Engineer: The target is NADPH-dependent 7-cyano-7-deazaguanine reductase from Chlorobium luteolum: MKQEILEVFDNTYPDRDYTIEIVNPEFTSVCPKTGLPDFGTITVSYIPDKTCIELKSLKYYFLEFRNAGIFYENVTNRILDDLVAVSSPRSMTVRTEWKARGGITETVTVSHNASA

The starting nanobody, numbered sequentially along its chain, is: QVQLQESGGGLVQAGGSLRLSCAASGRTEDIYAEGWYRQAPGKEREFVATINYRDYTLYADSVKGRFTISRDNAKNTVYLQMNSLKPEDTAVYYCAAIERTSVRFSIFKAENYTYWGQGTQVTVSS

Computed backbone of the complex, before any changes:
């Protein structure tokens, strides 16, 4: 399972909300139809609760998708679900930006807000 | 100092069900997640399921759809409902709990768990 790579560490400032923004401009996966590589930028923006996402493990987590045939919408939702399950943030948004073929571009945004 | 006490193990025929319980006592406020590991004879301990402080659950692929982990906060008890049991599920099942640390940790790694119960035997006959 790809999420097994993910690690977290203690948030030592739990008494204030602060936003962590992580940008991976070098994300790649495979088009499930053609088998050709897709290239995207992933932005993860979250307010931590008890833990923060460990960045080296996140780098390797993203690299696990490099040979995965997955649609843009599905990979974006999968990343949110995996990160939320591991880190339980107060809120998180995952945004992916893709260069599409034929002059069409696509951005997918998915968000999670924890119940109070 | 957290103490974990498992119960509910036993002998069951293939296709049957068992429910394991893990009662926690002591200073439980810093527990990030509680879970179940199992160890069959001659094998290494393997991750089974975990439930974190927000009730998010994660399962090993070998048990998805058959096992359900849950929590009763009033009783400070975590349960593992095991359905459709197979002989391959035969093992000692350990309850374990992980505390947050400033060093990186993974809920999937047994070495990151601080507290362990004594284990309860589950035997599934064919």
């Amino acid at each position: 399972m790809k999420q097994e790579i993910l690690e977290v560490f203690d948030n030592t400032y739990p008494d204030r909300d602060y936003t962590i923004e992580i940008v991976n401009p070098e994300f790649t996966s495979v088009c499930p139809k053609t088998g050709l590589p897709d290239f995207g930028t992933i932005t993860v923006s979250y307010i931590p609760d008890k833990t923060c996402i460990e960045l080296k493990s996140l780098k390797y987590y993203f690299l696990e998708f490099r040979n995965a045939g997955i649609f843009y919408e599905n990979v974006t939702n999968r990343i949110l679900d995996d990160l939320v399950a591991v880190s339980s943030p107060r809120s998180m948004t995952v945004r992916t930006e893709w260069k599409a073929r034929g002059g069409i571009t696509e951005t997918v945004t998915v968000s999670h807000n924890a119940s109070a | 100092q957290v103490q974990l006490q498992e119960s509910g193990g036993g002998l069951v025929q293939a296709g049957g069900s068992l429910r394991l319980s893990c009662a926690a006592s002591g200073r439980t406020e810093d527990i990030y997640a509680e879970g179940w590991y199992r160890q069959a004879p001659g094998k290494e301990r393997e991750f089974v399921a975990t439930i974190n402080y927000r009730d998010y659950t994660l399962y090993a692929d070998s048990v998805k759809g058959r096992f359900t982990i849950s929590r009763d906060n009033a009783k400070n008890t975590v349960y593992l409902q095991m359905n459709s049991l197979k002989p391959e599920d035969t093992a000692v099942y350990y309850c374990a709990a992980i505390e947050r640390t400033s060093v990186r940790f993974s809920i999937f790694k047994a070495e990151n768990y601080t507290y362990w119960g004594q284990g309860t035997q589950v035997t599934v006959s064919s």

Analyst: All structures and binding effects here are computed predictions, not measurements.

Engineer: True or false: with E99K+T101V+T114D, the nanobody binds less well than our reference, the starting design.

Analyst: True, it is predicted to bind less well. In the binder's CDR3, Val101 touches target Asp10 but lacks Thr101's backbone-to-backbone hydrogen bond with it. Valine has the same backbone groups, so the loop may shift. Positions 99 and 114 make no lasting contact before or after, though any of the substitutions could contribute.

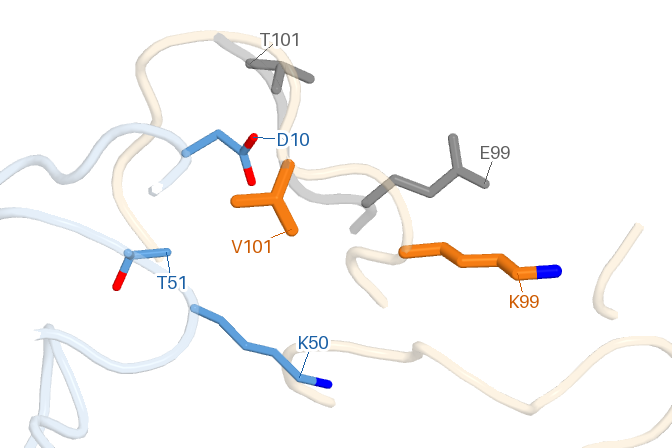
T101V and E99K are shown with old side chains gray, new ones orange, and target Asp10, Lys50 and Thr51 blue. Throughout, dashed lines are the polar contacts of just the one model drawn; the description keeps to bonds found in a majority of the models.

Engineer: I'm worried R100D might wreck binding. Should I be?

Analyst: Yes, binding is predicted to worsen. Binder Arg100 forms a salt bridge with target Asp10 while sitting near the target's positive Lys50. Aspartate pairs with Lys50 instead, and binder Thr101 loses its backbone bond. Asp10 appears to be the more valuable partner.

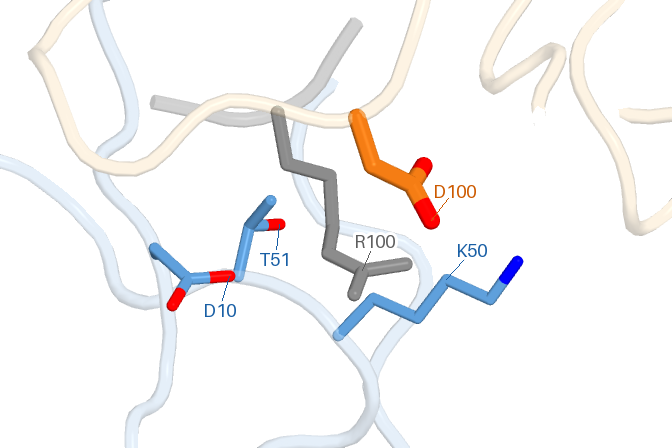
R100D is shown with target Asp10, Lys50 and Thr51.

Engineer: What is your verdict on R100Q: a help, a hindrance, or neither?

Analyst: A predicted hindrance. Neutral glutamine avoids repelling target Lys50 and hydrogen-bonds to its backbone, but the salt bridge and neighbouring backbone bond to target Asp10 disappear again. Both replacements suggest that arginine's charge is worth keeping.

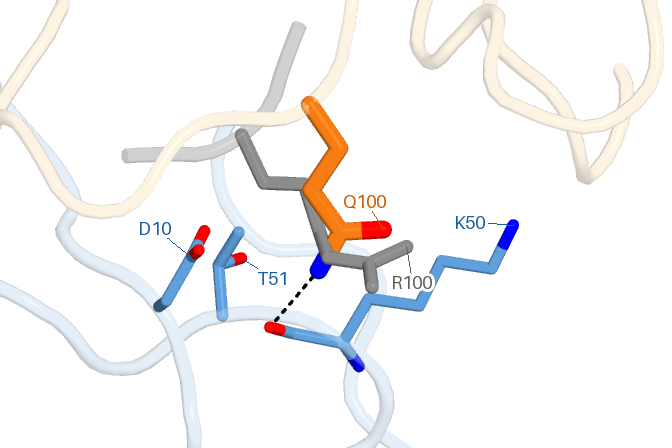
R100Q is shown with target Asp10, Lys50 and Thr51.

Engineer: Is it true that A33G+I98L+T101V would leave binding unaffected?

Analyst: No, predicted binding drops. Binder positions 33 in CDR1 and 98 in CDR3 have no persistent target contact in either form. Val101 again lacks the backbone bond to target Asp10, and binder Tyr32 loses its hydrogen bond to target Thr51. T101V is suspect, but neither trial containing it isolates it.

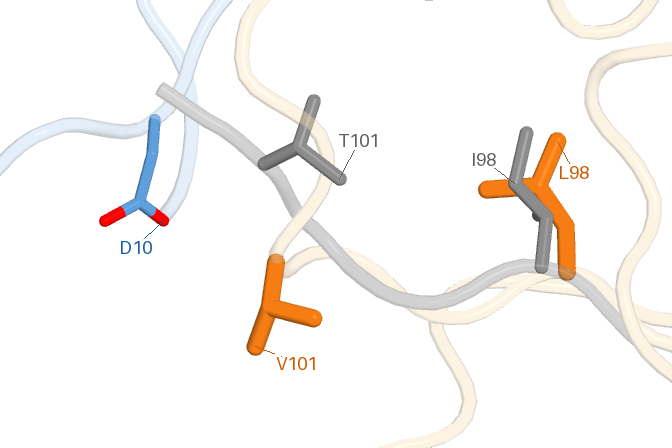
T101V and I98L are shown with target Asp10.

Engineer: Is complex formation favoured or disfavoured by E29D+R54K+F108N?

Analyst: Disfavoured, in the prediction. Binder position 29 loses a glancing contact with target Lys50. In CDR2, Lys54 still rests against target Ser88 but lacks arginine's salt bridge to target Asp49. In CDR3, Asn108 trades packing against target Gln3 for a hydrogen bond to its backbone. This trial cannot apportion the loss.

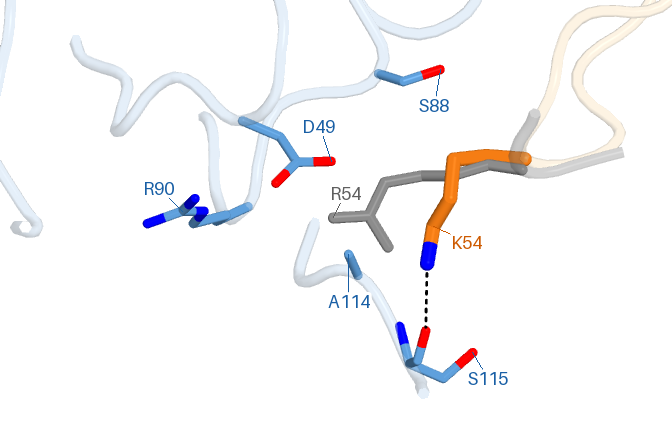
R54K is shown with target Asp49, Ser88, Arg90 and Ser115.

Engineer: True or false: with F108N alone, the nanobody no longer binds as well as the reference.

Analyst: True, modelled binding is weaker. Binder Phe108 lies against the target's helical Gln3 and Glu4, whereas the smaller, polar asparagine keeps only Glu4. Binder Phe105 also loses its packing against target Phe9 and Thr51. New hydrogen bonds from binder Ser106 apparently cannot make up for the aromatic contacts.

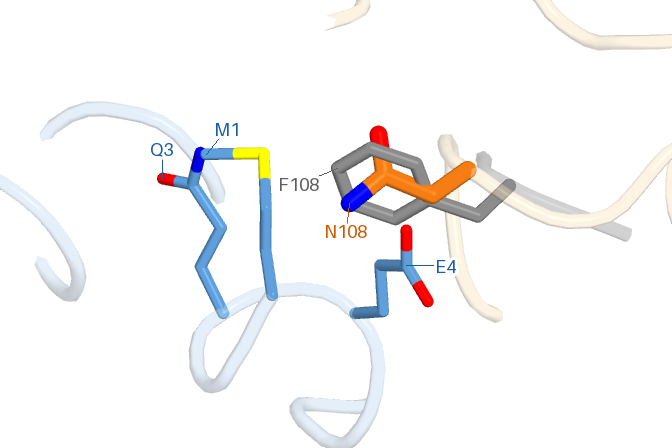
F108N is shown with target Met1, Gln3 and Glu4.

Engineer: Should I worry that N52S+R54K+R104P might wreck binding?

Analyst: No, it is expected to enhance binding, and this design becomes the reference. Binder Ser52 preserves the hydrogen bond to target Ser88. Binder Lys54 and Pro104 give up salt bridges to target Asp49 and Glu7, but also shed like-charge encounters with target Arg90 and Lys56. Proline still lies against target Glu7 and Glu54 and may stiffen CDR3. Less repulsion and a firmer loop are plausible reasons, though the credit belongs to the combination.

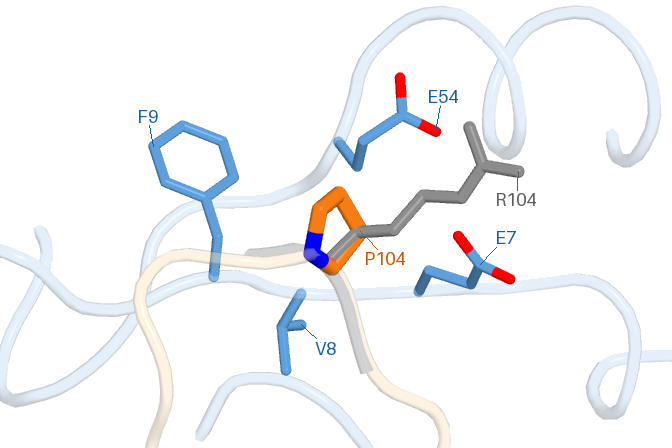
R104P is shown with target Glu7, Val8, Phe9 and Glu54.

Engineer: Would you call K54H a help, a hindrance, or neither?

Analyst: A large hindrance to predicted binding. Histidine keeps the contact with target Ser88 and adds a hydrogen bond to target Asp49. Elsewhere, binder Tyr32 gains contacts, while binder Arg100 loses touch with target Thr51 and binder Pro104 with target Glu7. These mixed changes do not explain so large a drop.

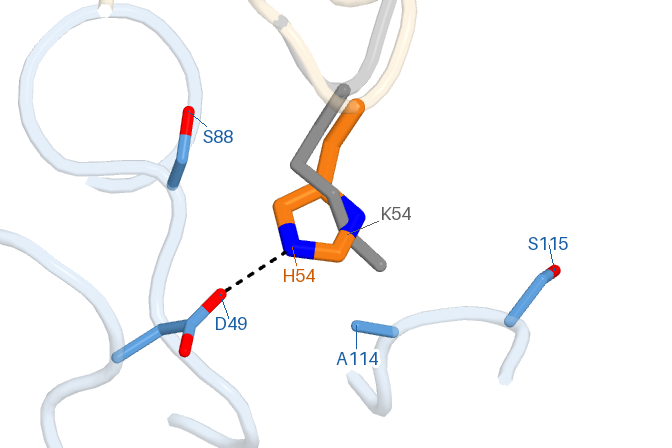
K54H is shown with target Asp49, Ser88, Ala114 and Ser115.

Engineer: Is it true that Y32L+K54S+R100D would make no difference to binding?

Analyst: No, computed binding falls steeply, and the nanobody cannot be reliably placed on the target, so its new contacts are unknown. Leucine lacks the ring and hydroxyl of binder Tyr32, which hydrogen-bonds to target Thr51 and the backbone of Val86. Serine shortens the side chain that meets target Ser88, and R100D is unfavourable alone in the starting design. Any of these might contribute.

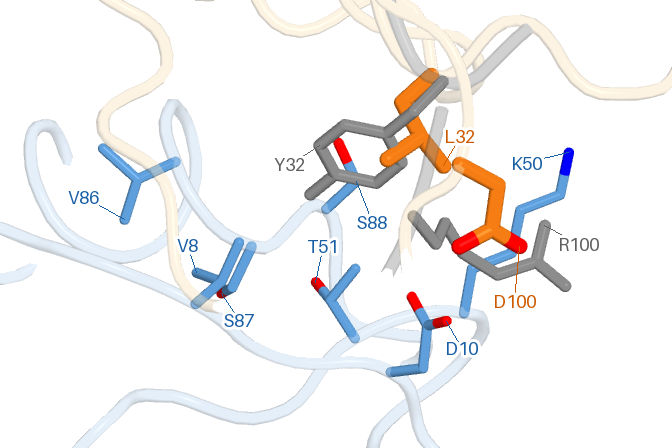
Y32L and R100D are shown with target Asp10, Lys50, Thr51 and Val86.

Engineer: Does E34I favour or disfavour complex formation?

Analyst: Neither; predicted binding is about the same, so the reference keeps Glu34. Neither glutamate nor isoleucine at this CDR1 position holds a contact with the target, which may be why removing the charge matters little.

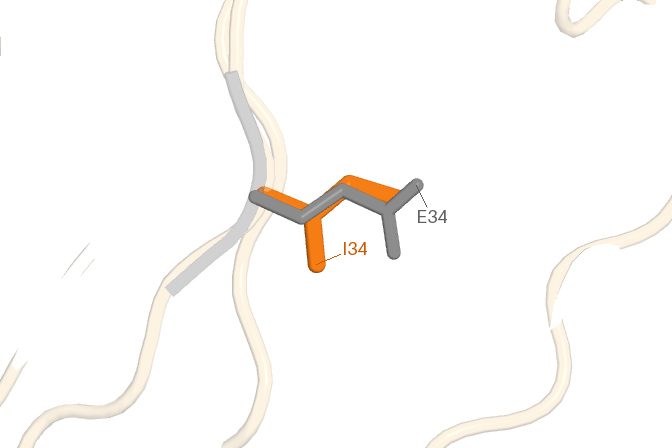
E34I is shown with no target residue close enough to draw.

Engineer: True or false: F108N weakens binding when made in the current reference.

Analyst: True, and the predicted loss is large. Asparagine again keeps target Glu4 and loses Gln3, while binder Arg100 loses packing against target Asp10 and Thr51. Binder Lys54 gains a salt bridge to target Asp49, apparently too little compensation. Phenylalanine is preferred in both backgrounds, probably for its broad packing surface.

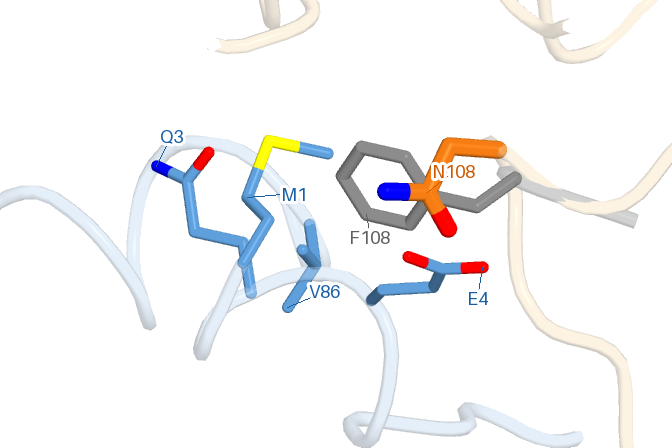
F108N is shown with target Met1, Gln3, Glu4 and Val86.

Engineer: I'm worried V103G might spoil binding. Should I be?

Analyst: No, it is predicted to help slightly, and it joins the reference. Binder Val103 only grazes target Val8, and glycine only grazes Val8 and Phe9, so the contacts offer little explanation. Glycine's backbone freedom may let CDR3 turn more comfortably beside its own Pro104.

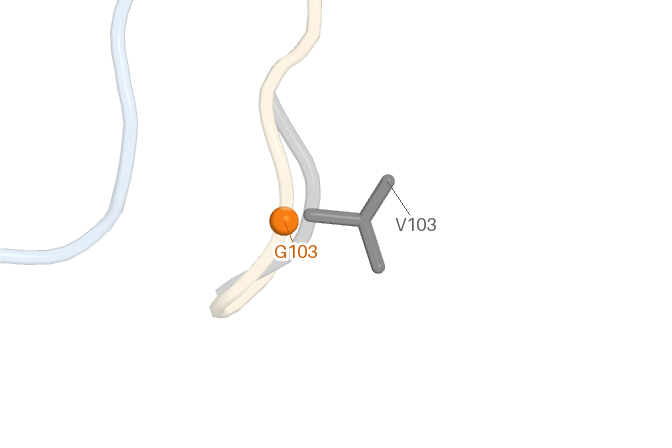
V103G is shown with no target residue close enough to draw.

Engineer: Could you give me your verdict on Y53N+K54L+F108H: help, hindrance, or neither?

Analyst: A major hindrance, by prediction. Binder Asn53 keeps tyrosine's hydrogen bond to target Asp49 but loses its packing against Asp49 and Ser88. Binder Leu54 touches Asp49 instead of Ser88. Binder His108 retains the contacts with target Gln3 and Glu4 and adds a hydrogen bond to Gln3. Binder Tyr32 also loses its bonds to target Thr51 and Val86 and finds other partners. CDR1 and CDR2 may sit less snugly, but no single substitution can be blamed.

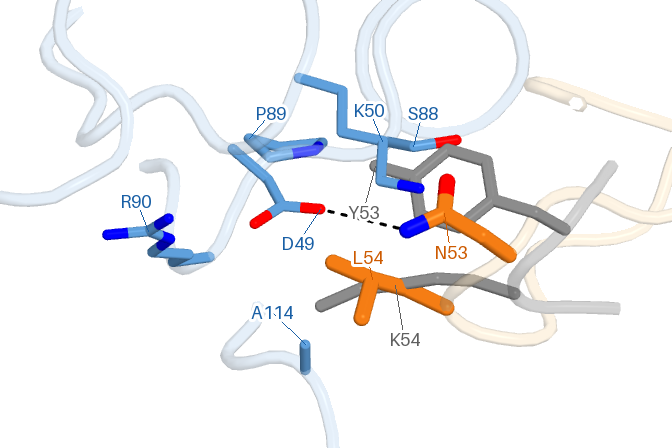
Y53N and K54L are shown with target Asp49, Lys50, Ser88 and Pro89.

Engineer: Is it true that L58I would leave binding unaffected?

Analyst: No, predicted binding rises, and this becomes the reference. In CDR2, isoleucine keeps leucine's contact with target Ala85 and also reaches target Gln3. Branching closer to the backbone may fit these helical residues better. Binder Tyr53 also gains a hydrogen bond to the backbone of target Ser88.

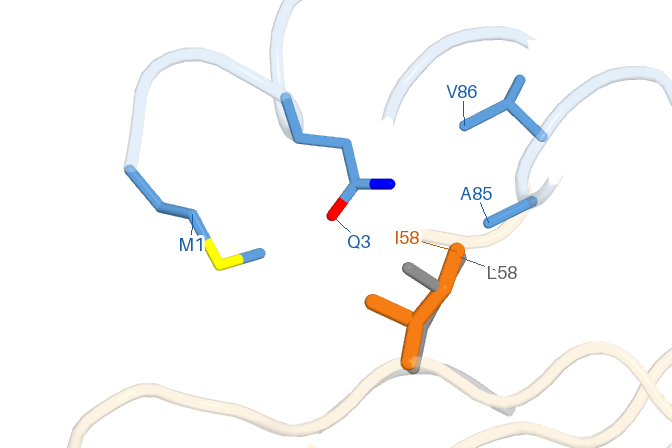
L58I is shown with target Met1, Gln3, Ala85 and Val86.

Engineer: Which design is best overall?

Analyst: The one carrying N52S+R54K+L58I+V103G+R104P, predicted to bind far better than the start, with a confidently modelled interface: QVQLQESGGGLVQAGGSLRLSCAASGRTEDIYAEGWYRQAPGKEREFVATISYKDYTIYADSVKGRFTISRDNAKNTVYLQMNSLKPEDTAVYYCAAIERTSGPFSIFKAENYTYWGQGTQVTVSS

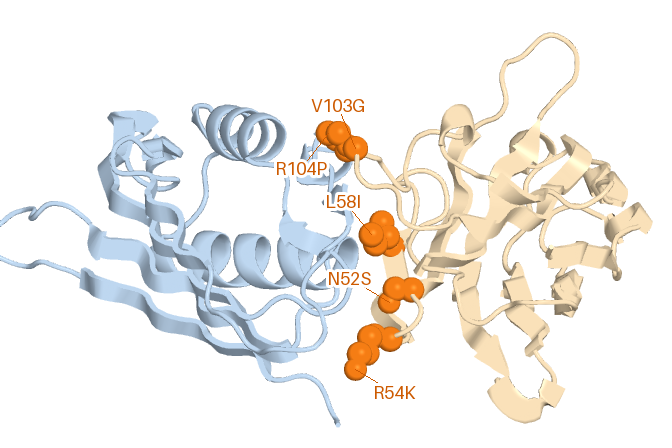
The final complex is shown with the target pale blue, the binder pale orange, and side chains that differ from the start as orange spheres.

Engineer: What does this target want from a binder?

Analyst: The predictions favour an aromatic-rich interface. Binder Tyr32 meets target Thr51 and Val86, binder Tyr53 covers target Asp49, Lys50 and Ser88, and binder Phe108 lies against the target's N-terminal residues. Binder Tyr56, beside target Val84 and His112, and binder Phe105, along target Val8 and Phe9, also carry contacts, though no trial varies them.

In CDR3, they favour positive Arg100 and the backbone bond of Thr101, both facing target Asp10, with Gly103 and Pro104 perhaps shaping the loop. In CDR2, they favour a small hydrogen-bonding residue at 52, lysine over histidine at 54, and branched, hydrophobic Ile58, although Ser52 and Pro104 are supported only as part of a combination.

They argue against making binder position 100 acidic or neutral, disturbing the backbone pairing beside it, or trading interface rings for small polar side chains, most clearly at 108, even when new hydrogen bonds or salt bridges appear in return.